# Substitutions in a minibinder against a PepSY domain-containing protein

The target was a PepSY domain-containing protein from unclassified Caldilineaceae.

Target sequence: MDGLQAVVTAKKQALKYFSDEGIRRLGLEELRYDENKNRWHVTLNFDLYLEDMDIFEAQPRKTKNIIVNDENGELVAIEDGTLK

Starting binder: RREFRFSDEDPNGISIVVGAEDEDGGAILRMIVEVDEDIPEDVLRFLLSIFDRIRDAYRADDISDDEFDELMAEIEREIEAFMRRLEREARAS

Co-folded model of the target and the binder:
Amino acid sequence: MDGLQAVVTAKKQALKYFSDEGIRRLGLEELRYDENKNRWHVTLNFDLYLEDMDIFEAQPRKTKNIIVNDENGELVAIEDGTLK
Amino acid sequence: RREFRFSDEDPNGISIVVGAEDEDGGAILRMIVEVDEDIPEDVLRFLLSIFDRIRDAYRADDISDDEFDELMAEIEREIEAFMRRLEREARAS
């Protein structure tokens, strides 16, 4: 898969994974390709809000690293982006 | 190892750093996008096309150092031309 496909896939996975919370302002922060493992690391930043919470308080902006397999496009992992 | 920085004055606030790192005996290609606003889709598509060309060059088993250097020089010229276009469009808007 190419870089555009990896970014699109990662955004779809993030939207799916956080569907209960709800994502806003989803943006690309970093794109990495790990040649040894044939994996895309797509770092996304976005805002979250919870459906059952008072939305007058701003939630902290989130950074997540979405890891996608290059060969089959499957989700490998979602990690906290601040770990790197 | 090799790092290409394209963080000149960007009229859209985009800062681009493209580099390769050799961690755990393997190369990791990285593109960092530092923007204050949403990236226009055509800019994002251009940057991703550049990333893919660099990735393909790093994945080539038998590309010579001279061939790699020539490709990187070509990519640099393309990025410069693209950035001049963005500056012209920002000034017109």

All structures here were modelled, so every effect on binding is a prediction and not a measurement.

## The first helix and third strand

In round 1, the complex with the G26T+L48D variant was predicted to be far weaker than that with the template, the best design so far. The binder's Leu48, in its first helix, had packed against target Gly3, Leu4 and Val7, while Gly26, in its third strand, only grazed target Asn36. The variant could not be placed reliably. Burying a carboxylate against a nonpolar patch was a likely cost, although the threonine may have contributed.

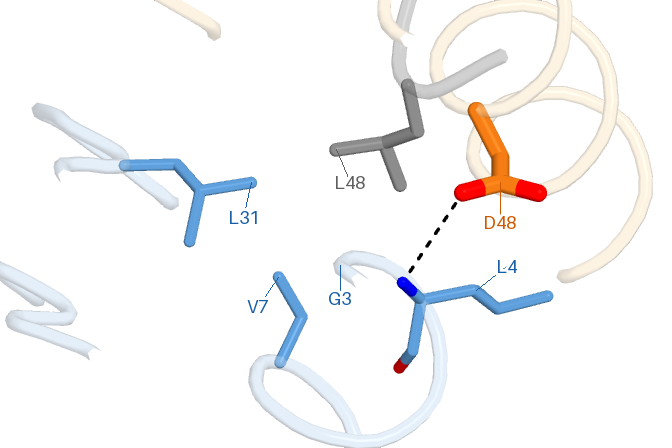
L48D beside target Gly3, Leu4, Val7 and Leu31, with the old side chain gray, the new one orange and target residues blue. In every panel, a dashed line is a polar contact in that particular model; the text goes by what most predictions agree on, which may be fewer bonds.

Under I28L, in round 2, predicted affinity held about steady. The binder's Ile28, in the third strand, had brushed target Arg32, Tyr33 and Asp34; leucine brushed only Tyr33. Binder Ala27 also lost its backbone hydrogen bond to target Glu35. Exchanging similar side chains at so light a contact apparently mattered little, and the template was retained.

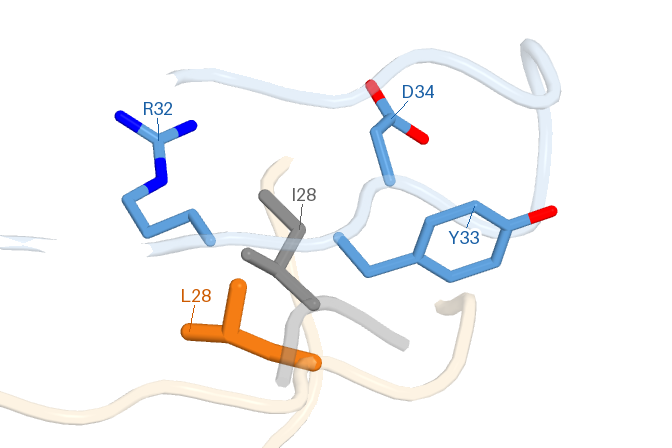
I28L with target Arg32, Tyr33 and Asp34.

Round 3 produced mutant E23Y+R55A, whose predicted binding was diminished. The binder's Glu23, in the second strand, had scarcely reached target Asn36. Its helical Arg55, however, had hydrogen-bonded to the backbone of target Met1, packed on Tyr33 and Trp40, and formed a salt bridge with Asp70. No dependable complex emerged. Alanine lacks both the reach and the charge for those contacts, making it the likelier cause.

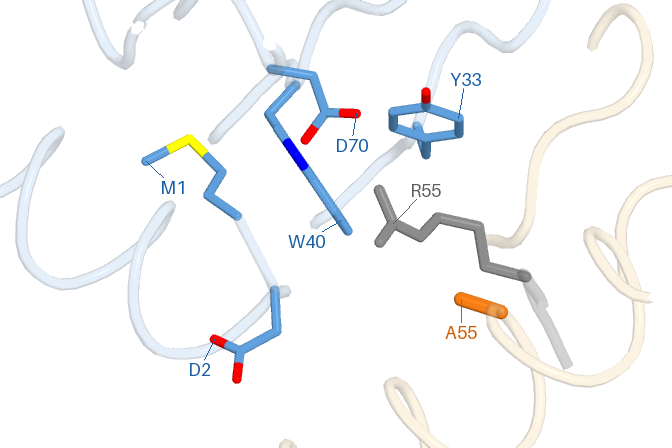
R55A with target Met1, Asp2, Tyr33, Trp40 and Asp70.

Grafting L29V+D61G onto the template in round 4 improved its predicted grip. The binder's Leu29 had shared a backbone hydrogen bond with target Tyr33, whereas valine only skimmed Leu31, Arg32 and Tyr33. Binder Ala27 lost its backbone bond to target Glu35, but binder Val33 gained packing on target Leu28 and Glu29. Loop position 61 made no lasting contact either way. Valine generally suits β-strands, though these mixed contact changes did not clearly explain the gain. Both substitutions entered the template.

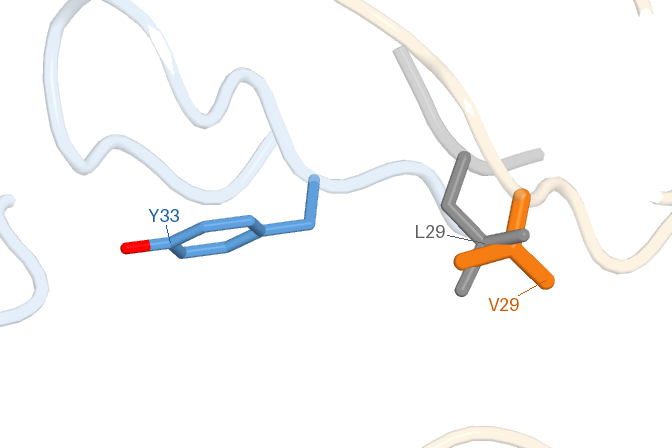
L29V beside target Tyr33.

## The helix face near the target's aromatic residues

Round 5 predicted that, should the binder carry F51Y+R55W, its affinity would fall sharply. The binder's Phe51, in the first helix, had packed against target Leu31, Arg32, Tyr33 and Trp40. The variant's position was uncertain. Tyrosine added a hydroxyl in largely nonpolar surroundings, and tryptophan could not reproduce the salt bridge from binder Arg55 to target Asp70, so either could have been responsible.

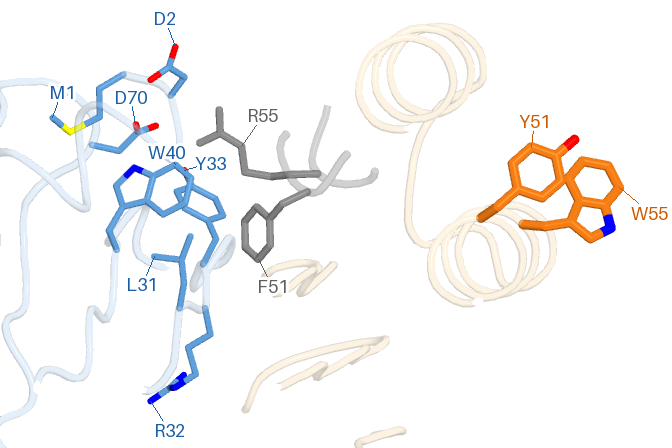
F51Y+R55W laid onto the earlier pose, with target Leu31, Tyr33, Trp40 and Asp70 among the residues drawn.

Binding of I28P+R55E was examined in round 6, and the prediction was a large loss. Binder Ile28, which in this template packed on target Glu35, became proline, whose missing amide hydrogen tends to disrupt strands. Glutamate at binder position 55 would probably repel target Asp70, which arginine had attracted. Without a trustworthy model of the complex, the two effects could not be separated.

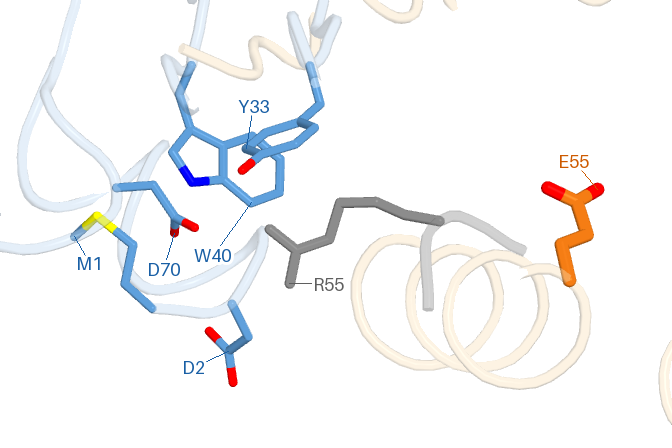
R55E laid onto the earlier pose, with target Met1, Asp2, Tyr33, Trp40 and Asp70.

In round 7, the Y58K variant was predicted to bind less tightly than the template. The binder's Tyr58, farther along the helix, had lightly touched target Glu35. Lysine kept no consistent contact, despite its complementary charge. So faint an interaction hardly explained the loss; the ring may also have supported the binder's own fold.

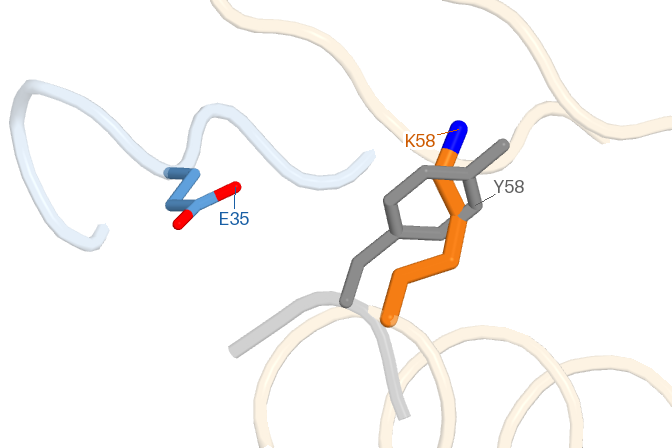
Y58K near target Glu35.

Under I28Y+F51Q, in round 8, computed affinity dropped steeply, and no reliable pose was found. Tyrosine put a bulky ring where binder Ile28 had met target Glu35. Glutamine put a polar amide where binder Phe51 had rested against target Leu31, Tyr33 and Trp40. Losing that hydrophobic packing was a plausible, though untested, explanation.

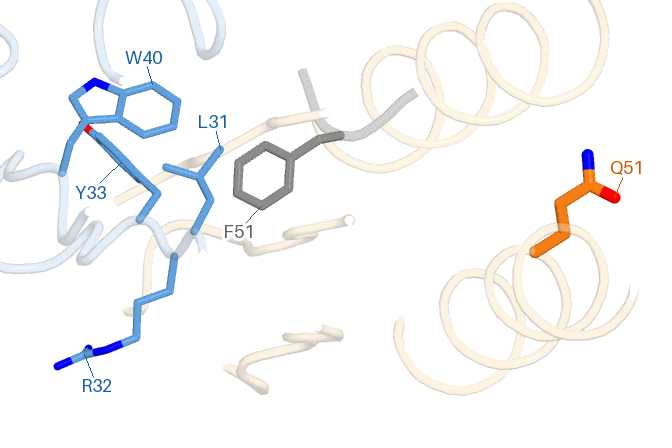
F51Q laid onto the earlier pose, with target Leu31, Arg32, Tyr33 and Trp40.

## The third strand and its neighbours

Round 9 gave mutant G25D+A27F, with enhanced predicted binding. In the binder's loop, Gly25 had only grazed target Asn36, and aspartate now packed against it. Binder Ala27 had rested on target Arg32; phenylalanine instead packed on Tyr33 and Glu35 and hydrogen-bonded to Glu35 through its backbone.

Nearby, binder Val29 recovered the backbone bond to target Tyr33, binder Arg59 also hydrogen-bonded to Tyr33, and binder Ile28 packed on target Asp34. Binder Val33 gave up its packing on target Leu28 and Glu29. Together, the larger side chains seemed to secure this end of the strand pairing, and both were carried forward.

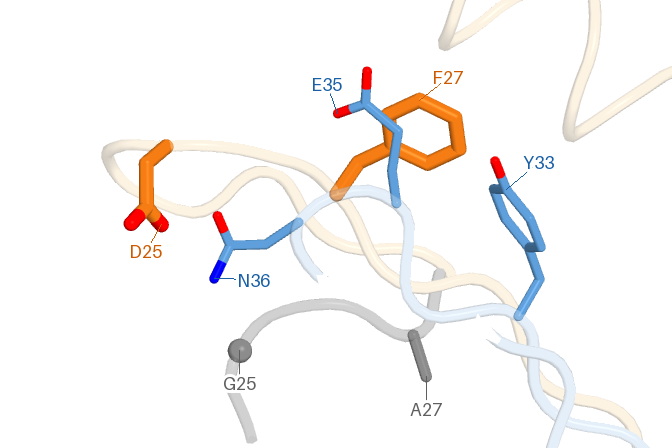
G25D+A27F with target Tyr33, Glu35 and Asn36, the old binder laid onto the new pose.

Grafting V33T+F51Y onto the new template in round 10 greatly loosened its predicted grip, leaving the binding mode uncertain. Binder Val33 had paired through its backbone with target Glu29, something threonine could in principle also do. Suspicion therefore fell again on the hydroxyl added at binder position 51, near target Leu31 and Trp40, although both substitutions made a nonpolar side chain more polar.

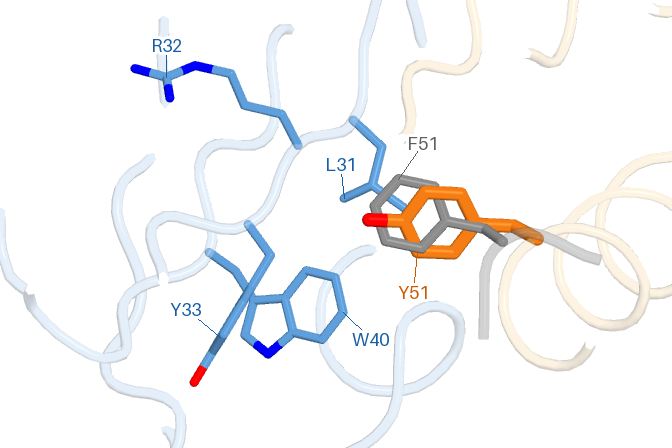
F51Y with target Leu31, Arg32, Tyr33 and Trp40.

Should the binder carry F27I+L48K, round 11 predicted, its affinity would fall a long way. Isoleucine removed the binder ring that had lain against target Tyr33 and Glu35, while lysine brought a charge toward target Gly3, Leu4 and Val7. No convincing complex formed. Charges of both signs at binder position 48 had now accompanied large losses, consistent with a need for hydrophobic packing, though neither was tried alone.

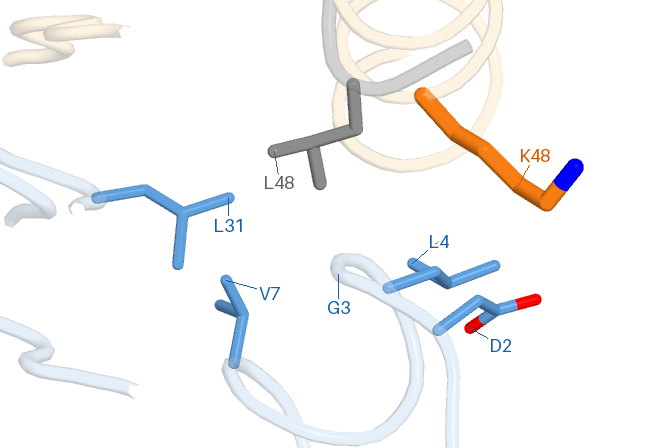
L48K with target Asp2, Gly3, Leu4, Val7 and Leu31.

For I28T+D36P, examined in round 12, the predicted result was a loss relative to the template. Binder Ile28 had packed on target Arg32 and Asp34, whereas the smaller threonine kept only Arg32. Binder loop position 36 made no sustained contact before or after. Either reduced packing or a loop constrained by proline could have accounted for the decline.

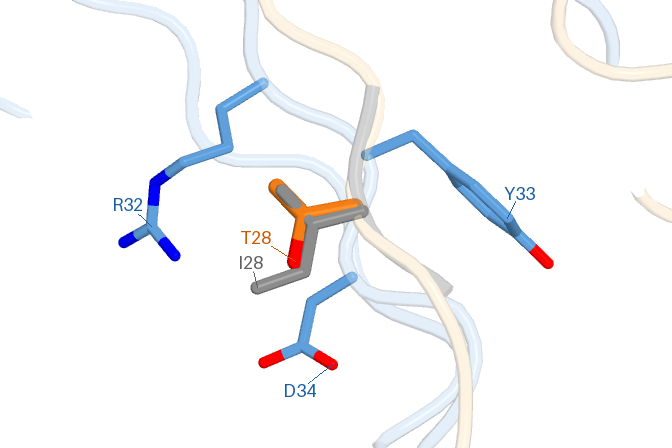
I28T with target Arg32, Tyr33 and Asp34.

## The strand opposite target residues 28 to 32

In round 13, the complex with M31F+V33L was predicted to be much weaker than the template's. Binder Met31 and Val33 had made backbone hydrogen bonds with target Leu31 and Glu29, respectively. The variant found no secure placement. Such bonds require close alignment of the strands, which larger side chains might have prevented.

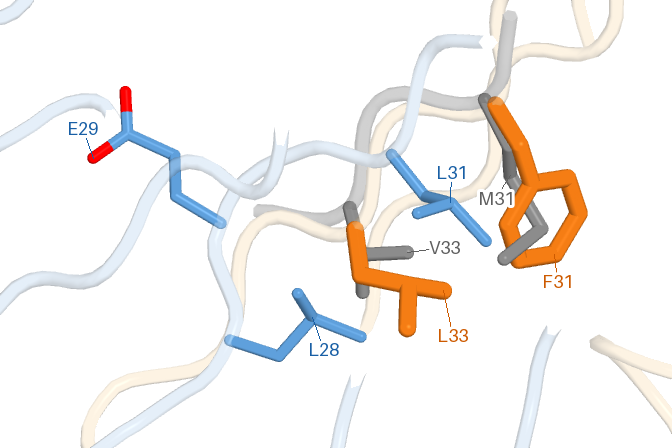
M31F+V33L with target Leu28, Glu29 and Leu31.

Under V33L alone, in round 14, predicted affinity held roughly steady, and the template was unchanged. The binder's leucine preserved the backbone bond with target Glu29 and added packing on Leu28. This tolerance pointed to M31F, alone or in combination, as the source of the preceding loss. A rigid ring presumably fitted poorly where flexible methionine had sat.

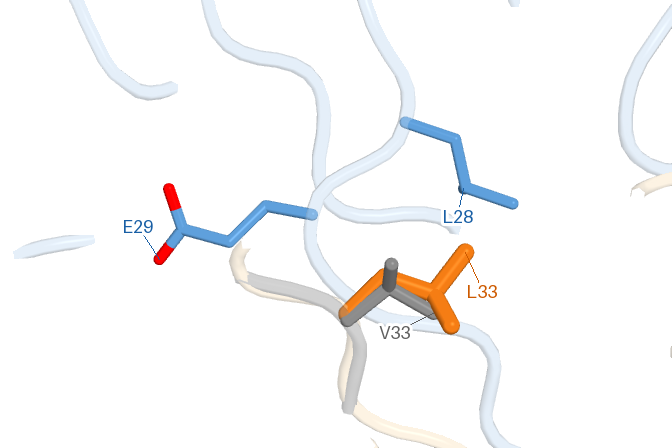
V33L with target Leu28 and Glu29.

Round 15 yielded mutant R30K+L44I, with diminished predicted binding. Binder Arg30 had packed on target Arg32, and lysine packed on both Glu30 and Arg32. In the first helix, binder Leu44 had skimmed target Lys11 and Leu28; isoleucine reached only Leu28. Binder Arg59 also lost its hydrogen bond to target Tyr33. These small, opposing changes offered no clear explanation.

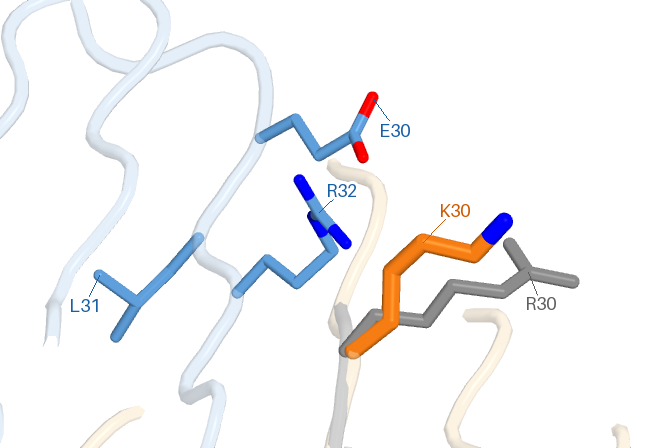
R30K with target Glu30, Leu31 and Arg32.

## The rim, the scaffold and the helix

Grafting G26Q+R55W onto the template in round 16 loosened its predicted grip severely, and no credible pose resulted. Binder Gly26 had lain lightly against target Glu35 and Asn36, where glutamine might have caused crowding. Tryptophan again removed the charge that binder Arg55 had offered target Asp70, suggesting that aromatic bulk was no replacement for it.

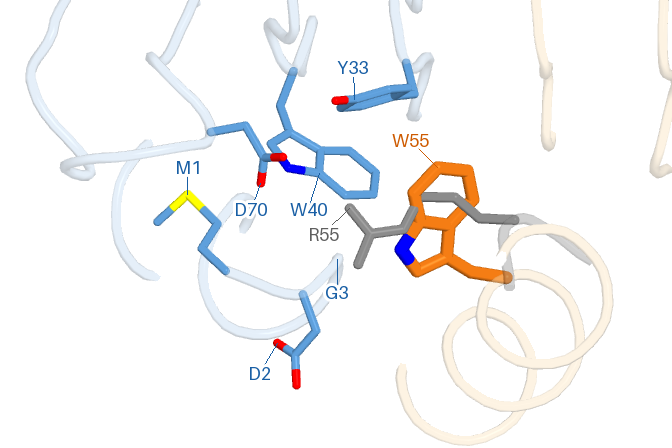
R55W with target Met1, Asp2, Gly3, Tyr33, Trp40 and Asp70.

Were the binder to carry D25L+L44A, its affinity would fall markedly, according to the prediction in round 17. Binder Asp25 had packed on target Asn36, a polar partner to which leucine's side chain could not hydrogen-bond. Binder Leu44 had made only glancing contact with target Lys11 and Leu28, but shortening it may have weakened the binder's core. The complex was too uncertain to distinguish these possibilities.

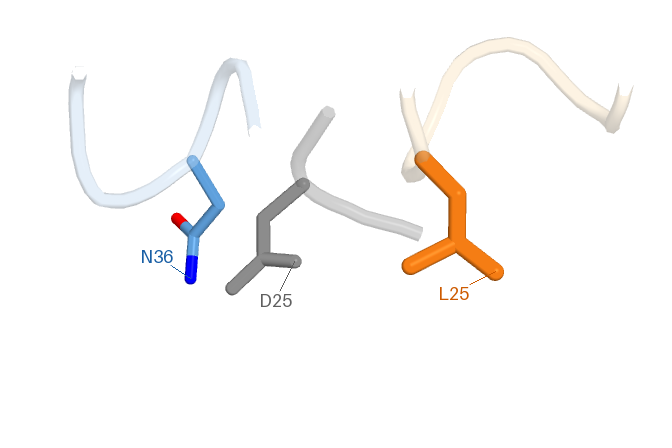
D25L laid onto the earlier pose, beside target Asn36.

Binding of D8V was examined in round 18, and the prediction was a gain over the template. Position 8, in the binder's first strand, made no persistent target contact as either residue, so contacts did not explain the result. Valine favors strands more than aspartate does and may have steadied the fold. The substitution joined the template.

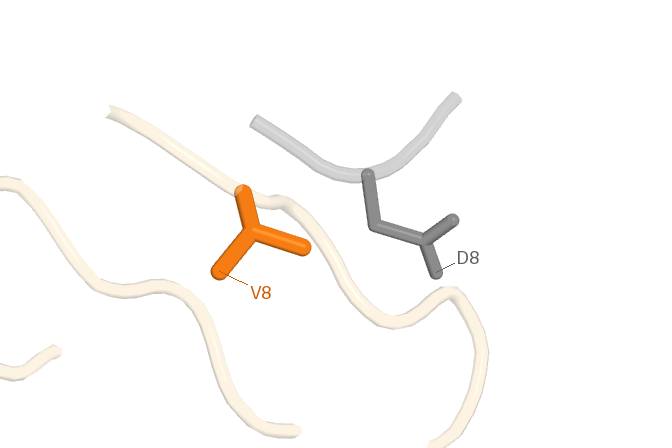
D8V, with the old binder laid onto the new pose and no target residue near enough to draw.

In round 19, the L44E+F51L variant was predicted to bind far less tightly than the template. Whereas binder Leu44 had only brushed target Leu28, glutamate packed on it and formed a salt bridge with Lys11. Leucine at binder position 51 kept target Leu31 and Trp40 but lost Arg32 and Tyr33. The new salt bridge apparently could not offset the missing ring, the cost of a charge at position 44, or both.

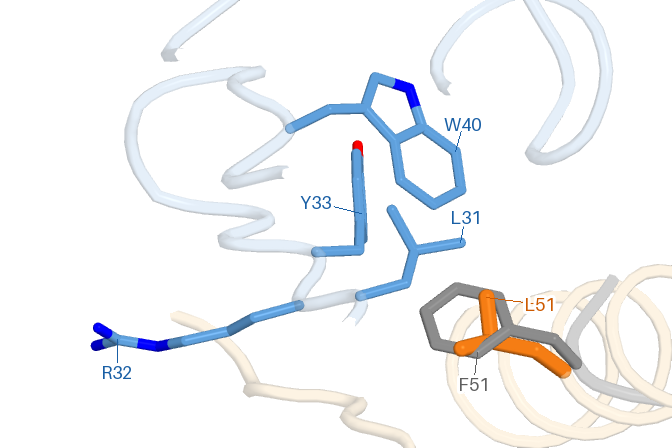
F51L with target Leu31, Arg32, Tyr33 and Trp40.

## The whole interface

The best design came from round 18 and carried D8V+G25D+A27F+L29V+D61G. Its interface was modelled with confidence, and it was predicted to bind far better than the starting binder.

Final binder: RREFRFSVEDPNGISIVVGAEDEDDGFIVRMIVEVDEDIPEDVLRFLLSIFDRIRDAYRAGDISDDEFDELMAEIEREIEAFMRRLEREARAS

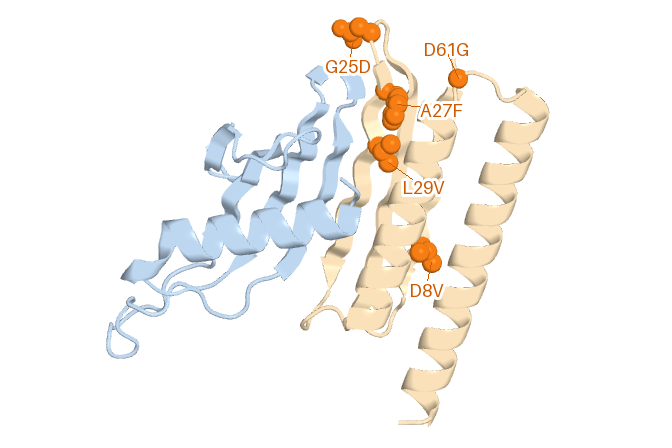
The final complex, with the target pale blue, the binder pale orange and side chains that differ from the start as orange spheres.

The predictions favored a binder strand paired along the target's edge, with backbone bonds from binder Phe27, Val29, Met31 and Val33 to target Glu35, Tyr33, Leu31 and Glu29, respectively. At one end, they favored an aromatic ring at binder position 27 together with Asp25, which finally hydrogen-bonded to target Asn36. Binder positions 28 and 33 suited aliphatic side chains and each tolerated leucine, while position 31 preferred methionine to phenylalanine. Binder Arg30 and Ile32 met target Glu30, the arginine through a salt bridge.

On the binder's helix, the predictions favored nonpolar Leu48 against target Gly3, Leu4 and Val7, Phe51 against target Leu31, Tyr33 and Trp40, and long, positive Arg55 reaching target Asp70. Tyr58 was also worth keeping. They argued against charge at binder position 48, polar or smaller residues at 51, and losing arginine at 55, although each of those changes was tested only alongside another substitution.